# Side-chain substitutions in a minibinder against flavodoxin

The binder covers a surface of bacterial flavodoxin built mostly from loops, where a run of serines and two aromatic side chains lie among many acidic residues.

Target sequence: MSKIGIYYGSTTGNTQEVAEEIAKKLNVDKSDLHDVAKANSDFSSYSTILFGSSTLGFGDLQDDWEDYIGKVKSADLSGKKVALFGCGDSSSYSDTFCDAVGKIYQTVKDKGCQLIGQVSTEGYTYDSSEALVNGQFVGLLIDNDNESDMTDERISNWVENLKKEI

Starting 68-residue minibinder: RRLFRNKDGAIRFLEHVLDFGPESLEDLEEVLEIVEKALRDPDSVTAEDRERLKELYRKFRAQRRAAR

Predicted structure:
Amino acid sequence: MSKIGIYYGSTTGNTQEVAEEIAKKLNVDKSDLHDVAKANSDFSSYSTILFGSSTLGFGDLQDDWEDYIGKVKSADLSGKKVALFGCGDSSSYSDTFCDAVGKIYQTVKDKGCQLIGQVSTEGYTYDSSEALVNGQFVGLLIDNDNESDMTDERISNWVENLKKEI
Amino acid sequence: RRLFRNKDGAIRFLEHVLDFGPESLEDLEEVLEIVEKALRDPDSVTAEDRERLKELYRKFRAQRRAAR
């Protein structure tokens, strides 16, 4: 049976709420939902790992993720599936929209895992993003500050498609 | 590219800066000048303005983290 671990970094709770909704739709137990502020980097129990981060300021990782990312750099993700998600604000930081998700992507893409959960850019408003790779977003991007009316559908559609890839 | 996509974006950015509790009134005034310029005449915002705003934001963030 495939087991899913969700690892999130959140300052204002926005990304935590997204992580919790994803966990609910994927039937991920609370014990497998990890705040990176307190999490270790032992991924051995999971066949699929979800990493999520809010973006701070001009494209920076969330504070707890800045401390945690080094543990991910040291990890062996061989044979695992990895999906990414995060929150950004396309009006305040339009040219660095959800860059933290892009930074996590760059950390994991060469660690032996299969990246899943890419998303079309259709319907998004932004100027540029490090999460945009080869014409697609590398994960689920949420903008509750400017496009909150789309959040439920974006999460639901992403999870539905993700289930096909797990 | 424009620094802020709309007025709400600029206001939220200022709220984020104020939440850090900037210690330097001079630095905060510089932030306000750049933001005001961006709202009034977006095309006049230079690469140097953008870099300075980024530097000030990161300075305030670092001060907030150190105060904890």

The binder's N-terminal loop and helix 1 lie along the target loop that includes D89 to S94, while helix 3 covers target L56 to D63. All structures and binding outcomes here are computed predictions, untested by experiment. Each mutant is compared with the baseline, the best design so far, which is initially the starting design. Target residues are always labelled as such; all others are the binder's.

1. R5N+F13Q. In the N-terminal loop, R5 hydrogen-bonds to target S90 and S91; in helix 1, F13 rests against target F58 and Y93. Predicted binding is far weaker. No reliable bound arrangement emerges, possibly because a polar network and an aromatic contact are disturbed together.

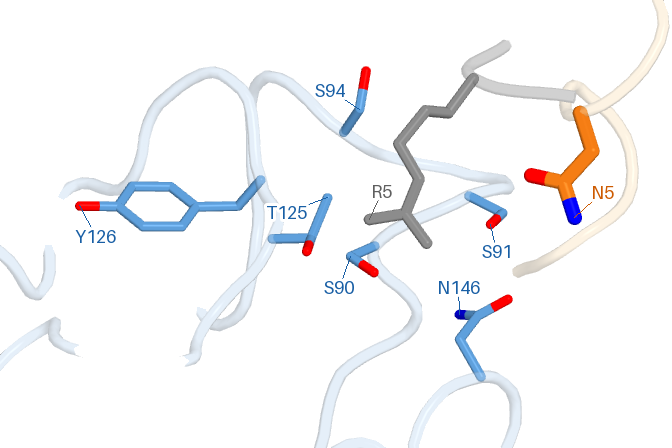
R5N overlaid on the baseline pose near target S90, S91 and T125, with the old side chain gray, the new one orange and target residues blue. In every panel, a dashed line is a polar contact in that particular model; the text goes by what most predictions agree on, which may be fewer bonds.

2. R50Q+R61N. Both helix 3 arginines form salt bridges, R50 with target D95 and R61 with target D60 and D63. Predicted binding is essentially unchanged, and the baseline stays. Neither new side chain engages much, but K54 now pairs with target D95 and R64 with target D63, so neighboring positive charges may compensate.

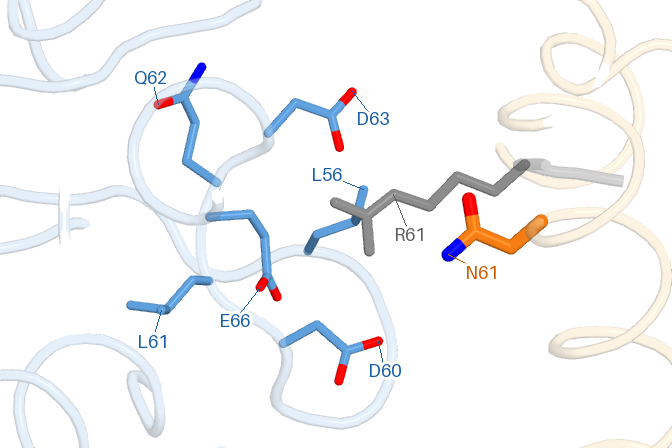
R61N beside target L56, D60 and D63.

3. G9Y+R50W. The backbone of G9, in helix 1, hydrogen-bonds to target S92, and R50 pairs with target D95. The mutant has much weaker predicted binding and cannot be placed with confidence. Tyrosine may not fit where glycine approaches the target so closely, though the tryptophan could also interfere.

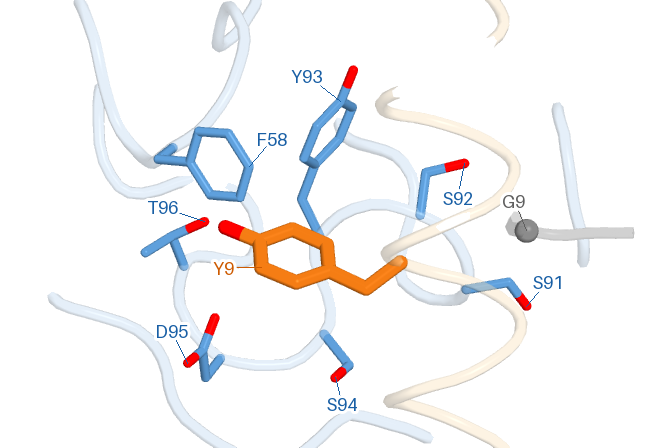
G9Y overlaid on the baseline pose near target S92 and Y93.

4. N6H+R65W. Loop residue N6 hydrogen-bonds to target S91, and R65 in helix 3 forms a salt bridge with target D63. Predicted binding weakens sharply. H6 makes a backbone hydrogen bond with target S91, W65 lies against target D63 without a complementary charge, and R5 loses hydrogen bonds to target S90 and S91. Either site could be responsible.

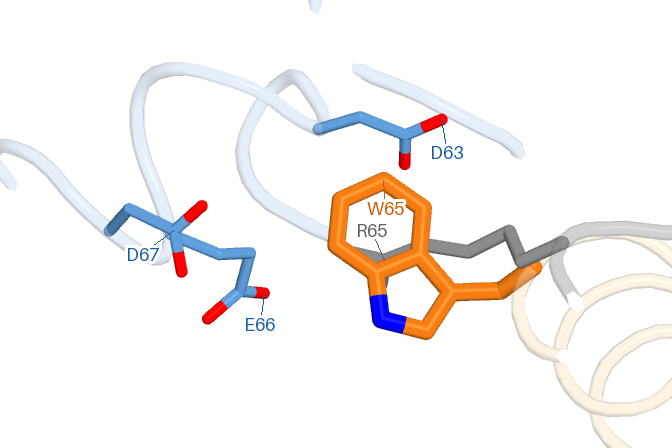
R65W beside target D63, E66 and D67.

5. R12Y+F13R. In helix 1, R12 pairs with target D89 and hydrogen-bonds to target N146, while F13 meets target F58 and Y93. The result is far weaker predicted binding, with no dependable model of the complex. Reversing the order of charge and ring probably mismatches both sites.

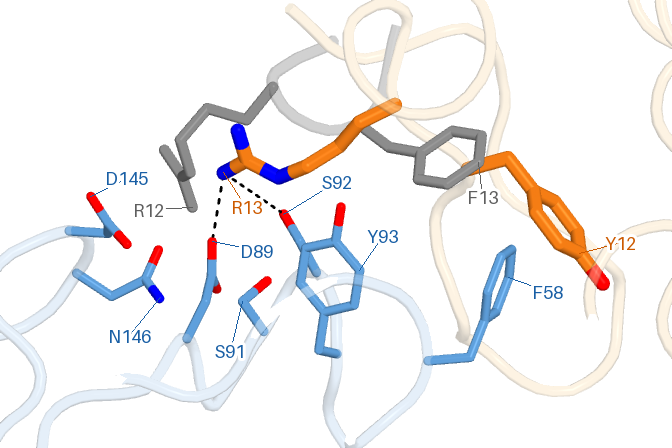
R12Y+F13R among target F58, D89, Y93 and N146.

6. G9S+R12I. G9 contacts target S92, and R12 reaches target D89, D145 and N146. Binding is predicted to be much weaker, and the binder's placement becomes uncertain. Isoleucine cannot form a salt bridge, and even serine may crowd position 9.

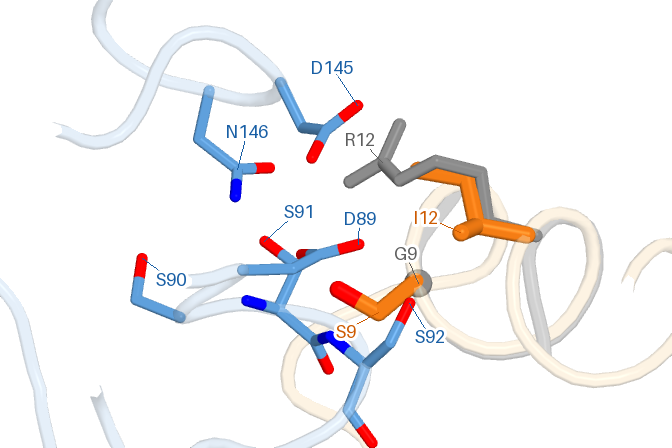
G9S+R12I overlaid on the baseline pose near target D89, S92 and D145.

7. R5T+R65Y. R5 bonds to target S90 and S91, and R65 to target D63. Predicted binding is far weaker. T5 keeps the backbone pairing with target S91 but seems too short for arginine's other contacts. Y65 only grazes target D67, so the lost salt bridge may also matter.

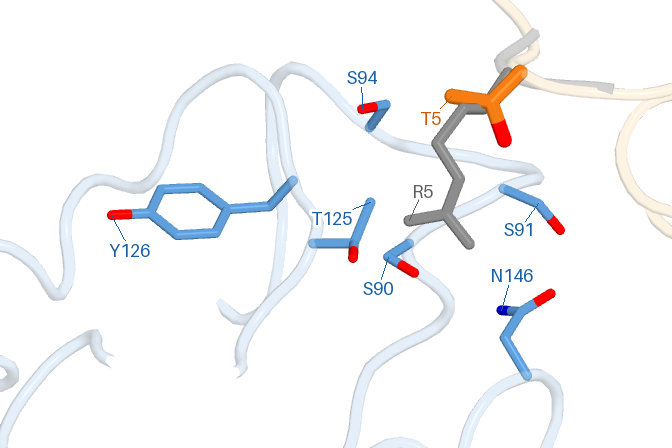
R5T beside target S90, S91 and T125.

8. R12V+R65P. These arginines pair with target D89 and D63, respectively. Replacing them makes predicted binding much weaker. V12 merely brushes target D89 and S92, and P65 makes no lasting contact. Losing both salt bridges is a likely cause, and proline may also distort helix 3.

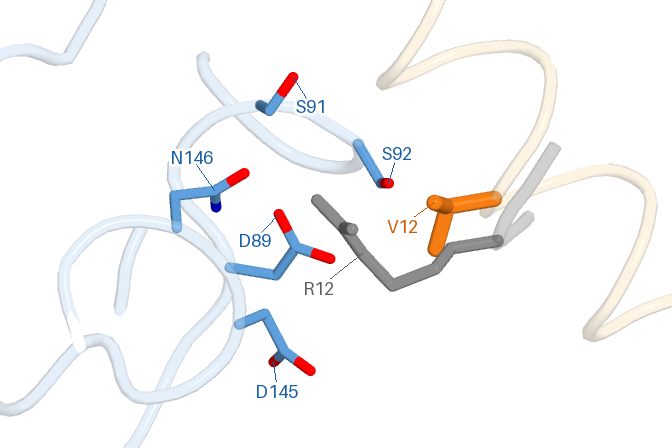
R12V beside target D89, S92 and D145.

9. H16N+F20L. In helix 1, H16 leans on and hydrogen-bonds to target Y93, while F20 has no persistent partner on the target. Predicted binding is stronger, and this mutant becomes the baseline. N16 keeps the hydrogen bond with a smaller side chain, and L20 stays off the interface. A few contacts disappear elsewhere, so the contacts do not explain the gain.

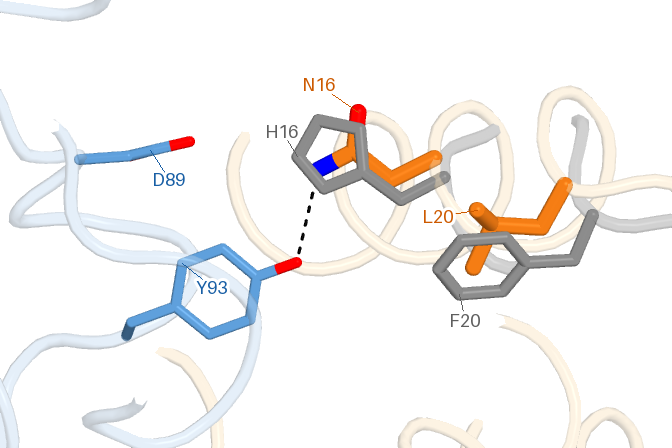
H16N+F20L with target D89 and Y93.

10. A47P+R61K. In helix 3, A47 makes no regular target contact, whereas R61 engages target L56, D60, L61 and D63. The pair yields stronger predicted binding and is carried forward. P47 stays off the target, and K61 retains only the bridge to target D63. In the N-terminal loop, however, R2 gains a backbone hydrogen bond with target D127, and L3 meets target Y93 and the backbone of target S94. Better seating of this loop may account for the gain.

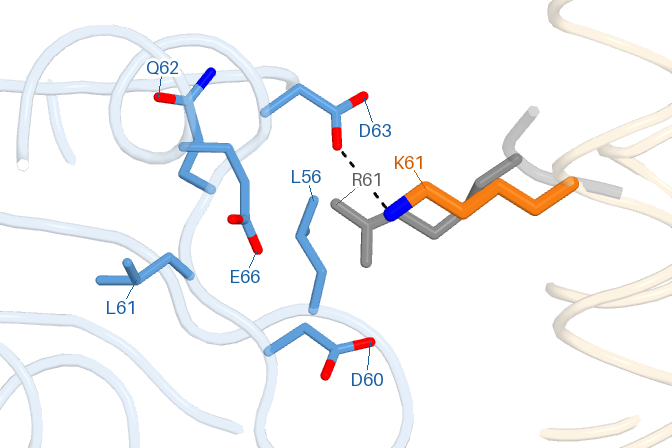
R61K beside target L56, D60 and D63.

11. R2L+R12N. R2 makes backbone hydrogen bonds with target S94, D95 and D127, and R12 pairs with target D89. Predicted binding becomes far weaker, and no convincing complex forms. Asparagine is polar but short and neutral, which suggests that position 12 needs reach and charge, although R2L may contribute.

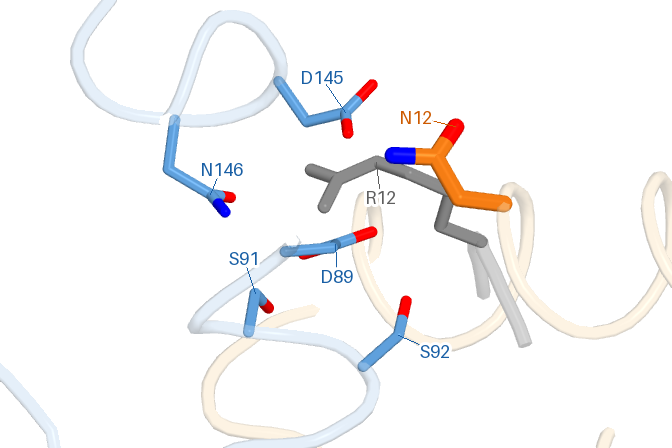
R12N beside target D89, D145 and N146.

12. R1A+F13L. R1 lightly touches target D95 and D127, and F13 sits against target F58 and Y93. This mutant is much weaker in predicted binding. A1 skims target D127 and L13 still meets both rings, but L3 loses its hold on target Y93 and S94. Either substitution may unsettle the N-terminal loop.

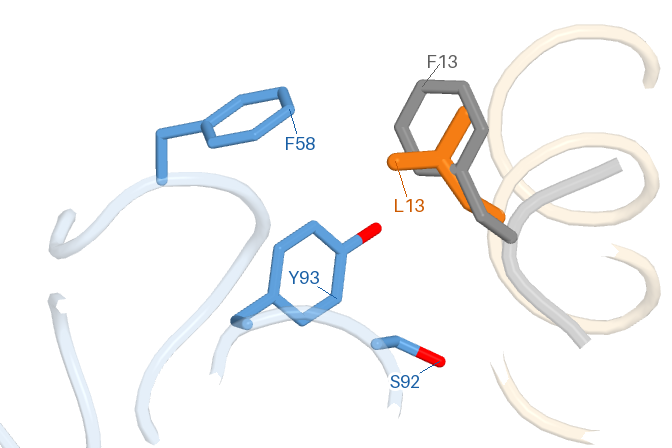
F13L beside target F58, S92 and Y93.

13. R1I+R2N. R1 lies loosely by target D95 and D127, with which R2 makes backbone hydrogen bonds. Far weaker predicted binding follows. Neither new residue holds the target, and L3 loses contacts with target F58, Y93 and S94. Positive charge may help keep the terminus on this acidic surface.

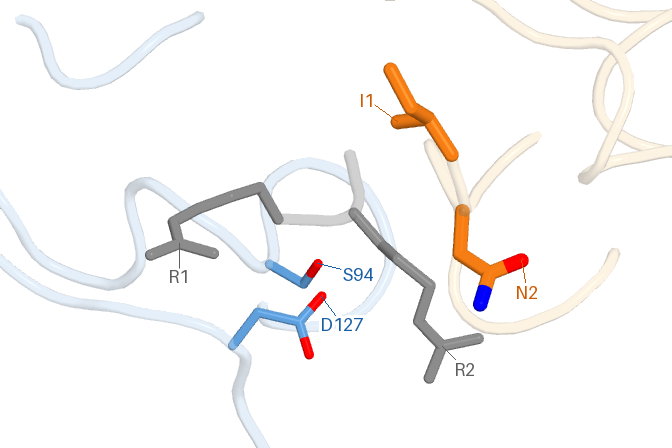
R1I+R2N near target S94 and D127.

14. R50Y+Y57F. In helix 3, R50 touches target F58 and pairs with target D95, while Y57 covers target G57 and F58. Predicted binding weakens greatly. Both new rings keep the packing, but the salt bridge is gone and L3 leaves the target's aromatic pair. The missing charge could matter, as could the Y57 hydroxyl, which bonds to the target G57 backbone in the starting design.

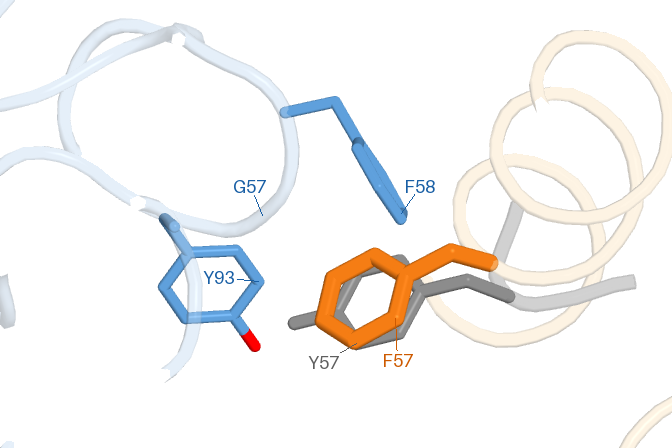
Y57F beside target G57, F58 and Y93.

15. N16W+K61H. N16 hydrogen-bonds to target Y93, and K61 pairs with target D63. The prediction is for much weaker binding. W16 instead lies against target T11 and L56, H61 trades the salt bridge for a hydrogen bond, and L3 loses its aromatic contacts. The bulky tryptophan may shift the binder at the N-terminal loop's expense.

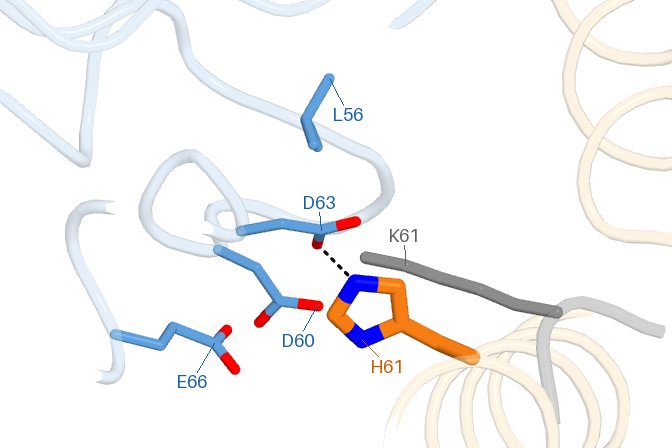
K61H beside target D60, D63 and E66.

16. P42I+K61R. Loop residue P42 has no stable target contact, and K61 pairs only with target D63. Predicted binding is stronger, so both substitutions enter the baseline. I42 remains off the interface. The restored R61 bridges to target D60, D63 and E66, touches target L56 and bonds to the target L61 backbone, while R65 adds a bridge to target D67. Arginine's broad guanidinium group plausibly suits this acid cluster, but P42I may share the credit.

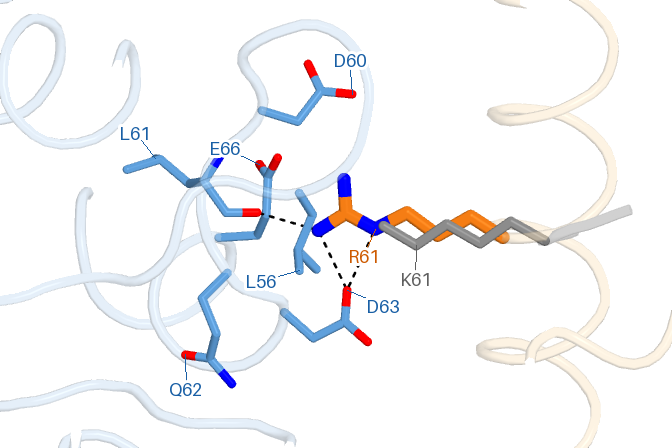
K61R among target L56, D60, D63 and E66.

17. L3D+N16D. L3 nestles against target F58 and Y93, and N16 hydrogen-bonds to the latter. With two aspartates, predicted binding is far weaker. D16 keeps the hydrogen bond, but D3 no longer packs against target Y93, and R2 loses backbone bonds. The acidic target probably repels the added negative charge.

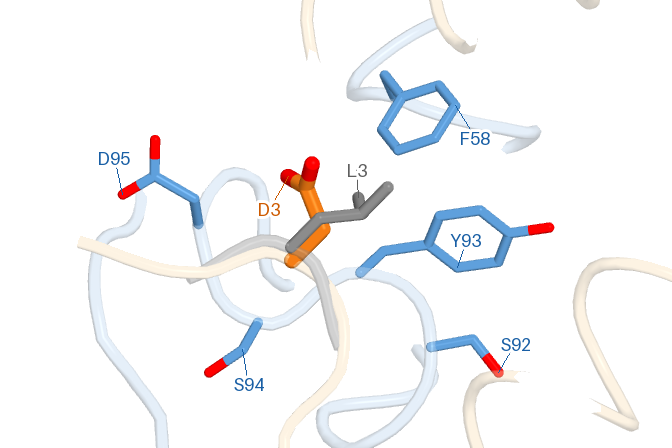
L3D beside target F58, Y93 and D95.

18. R1W+F13V. R1 now makes a backbone hydrogen bond with target D127, and F13 contacts target F58 and Y93. Predicted binding comes out much weaker. W1 bonds to target D95, while V13 touches target S92 and Y93 but misses target F58. Valine may be too small to span both rings.

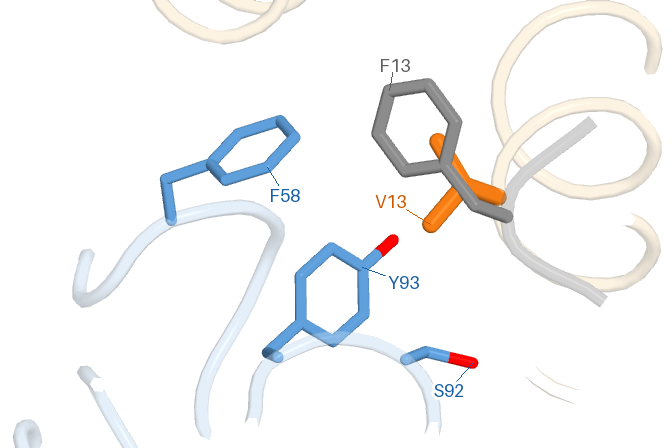
F13V beside target F58, S92 and Y93.

19. R5Y+K54A. R5 makes hydrogen bonds with target S90 and S91, and K54 in helix 3 lies against target F58. Predicted binding is far weaker, with no trustworthy placement of the binder. Tyrosine probably cannot reproduce arginine's bonding pattern, and alanine offers less surface to pack.

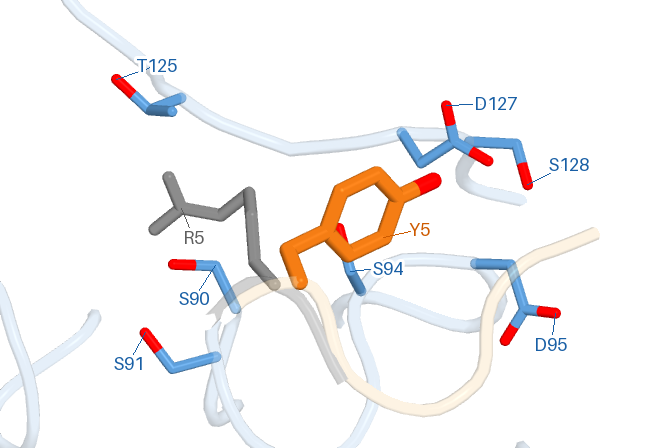
R5Y overlaid on the baseline pose near target S90, S91 and T125.

The best design overall is mutant 16: RRLFRNKDGAIRFLENVLDLGPESLEDLEEVLEIVEKALRDIDSVTPEDRERLKELYRKFRAQRRAAR

It carries H16N+F20L+P42I+A47P, and its predicted binding is far stronger than that of the starting design, with a confidently modelled interface. Of these four positions, only 16 steadily touches the target. Since position 61 is arginine again, the gain over mutant 9 comes from P42I+A47P, perhaps through a change in the binder's own shape.

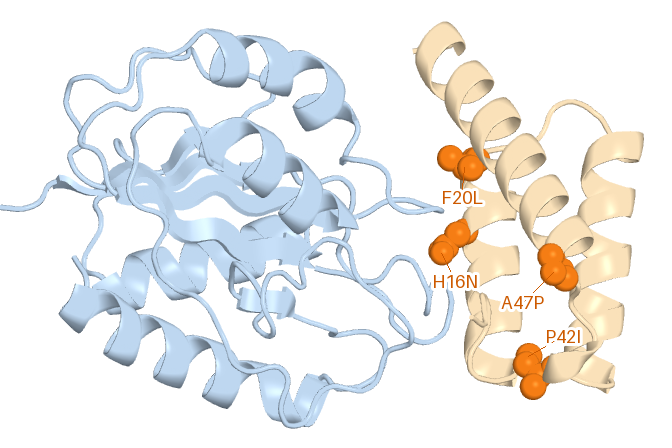
The final complex, with the target pale blue, the binder pale orange and side chains that differ from the start as orange spheres.

Because substitutions come in pairs, preferences at single positions are inferences. The predictions favor long, positive side chains facing the target's acids: R12 at target D89 and D145, R50 at target D95, and R58, R61 and R65 along target D60 to D67. Positions 50 and 61 allow some change, apparently when nearby charges compensate. Around target F58 and Y93, they favor aromatic F13 and Y57, hydrophobic L3 and a small, neutral hydrogen-bonding residue at 16. Along the target's serine-rich loop, they favor arginine at 5, glycine at 9 and a basic N-terminus whose backbone pairs with the target's. The changes to avoid, by these predictions, are replacing R5, G9, R12, F13 or R65, stripping charge from the N-terminus, putting a bulky ring at 16, and adding acidic residues to the interface.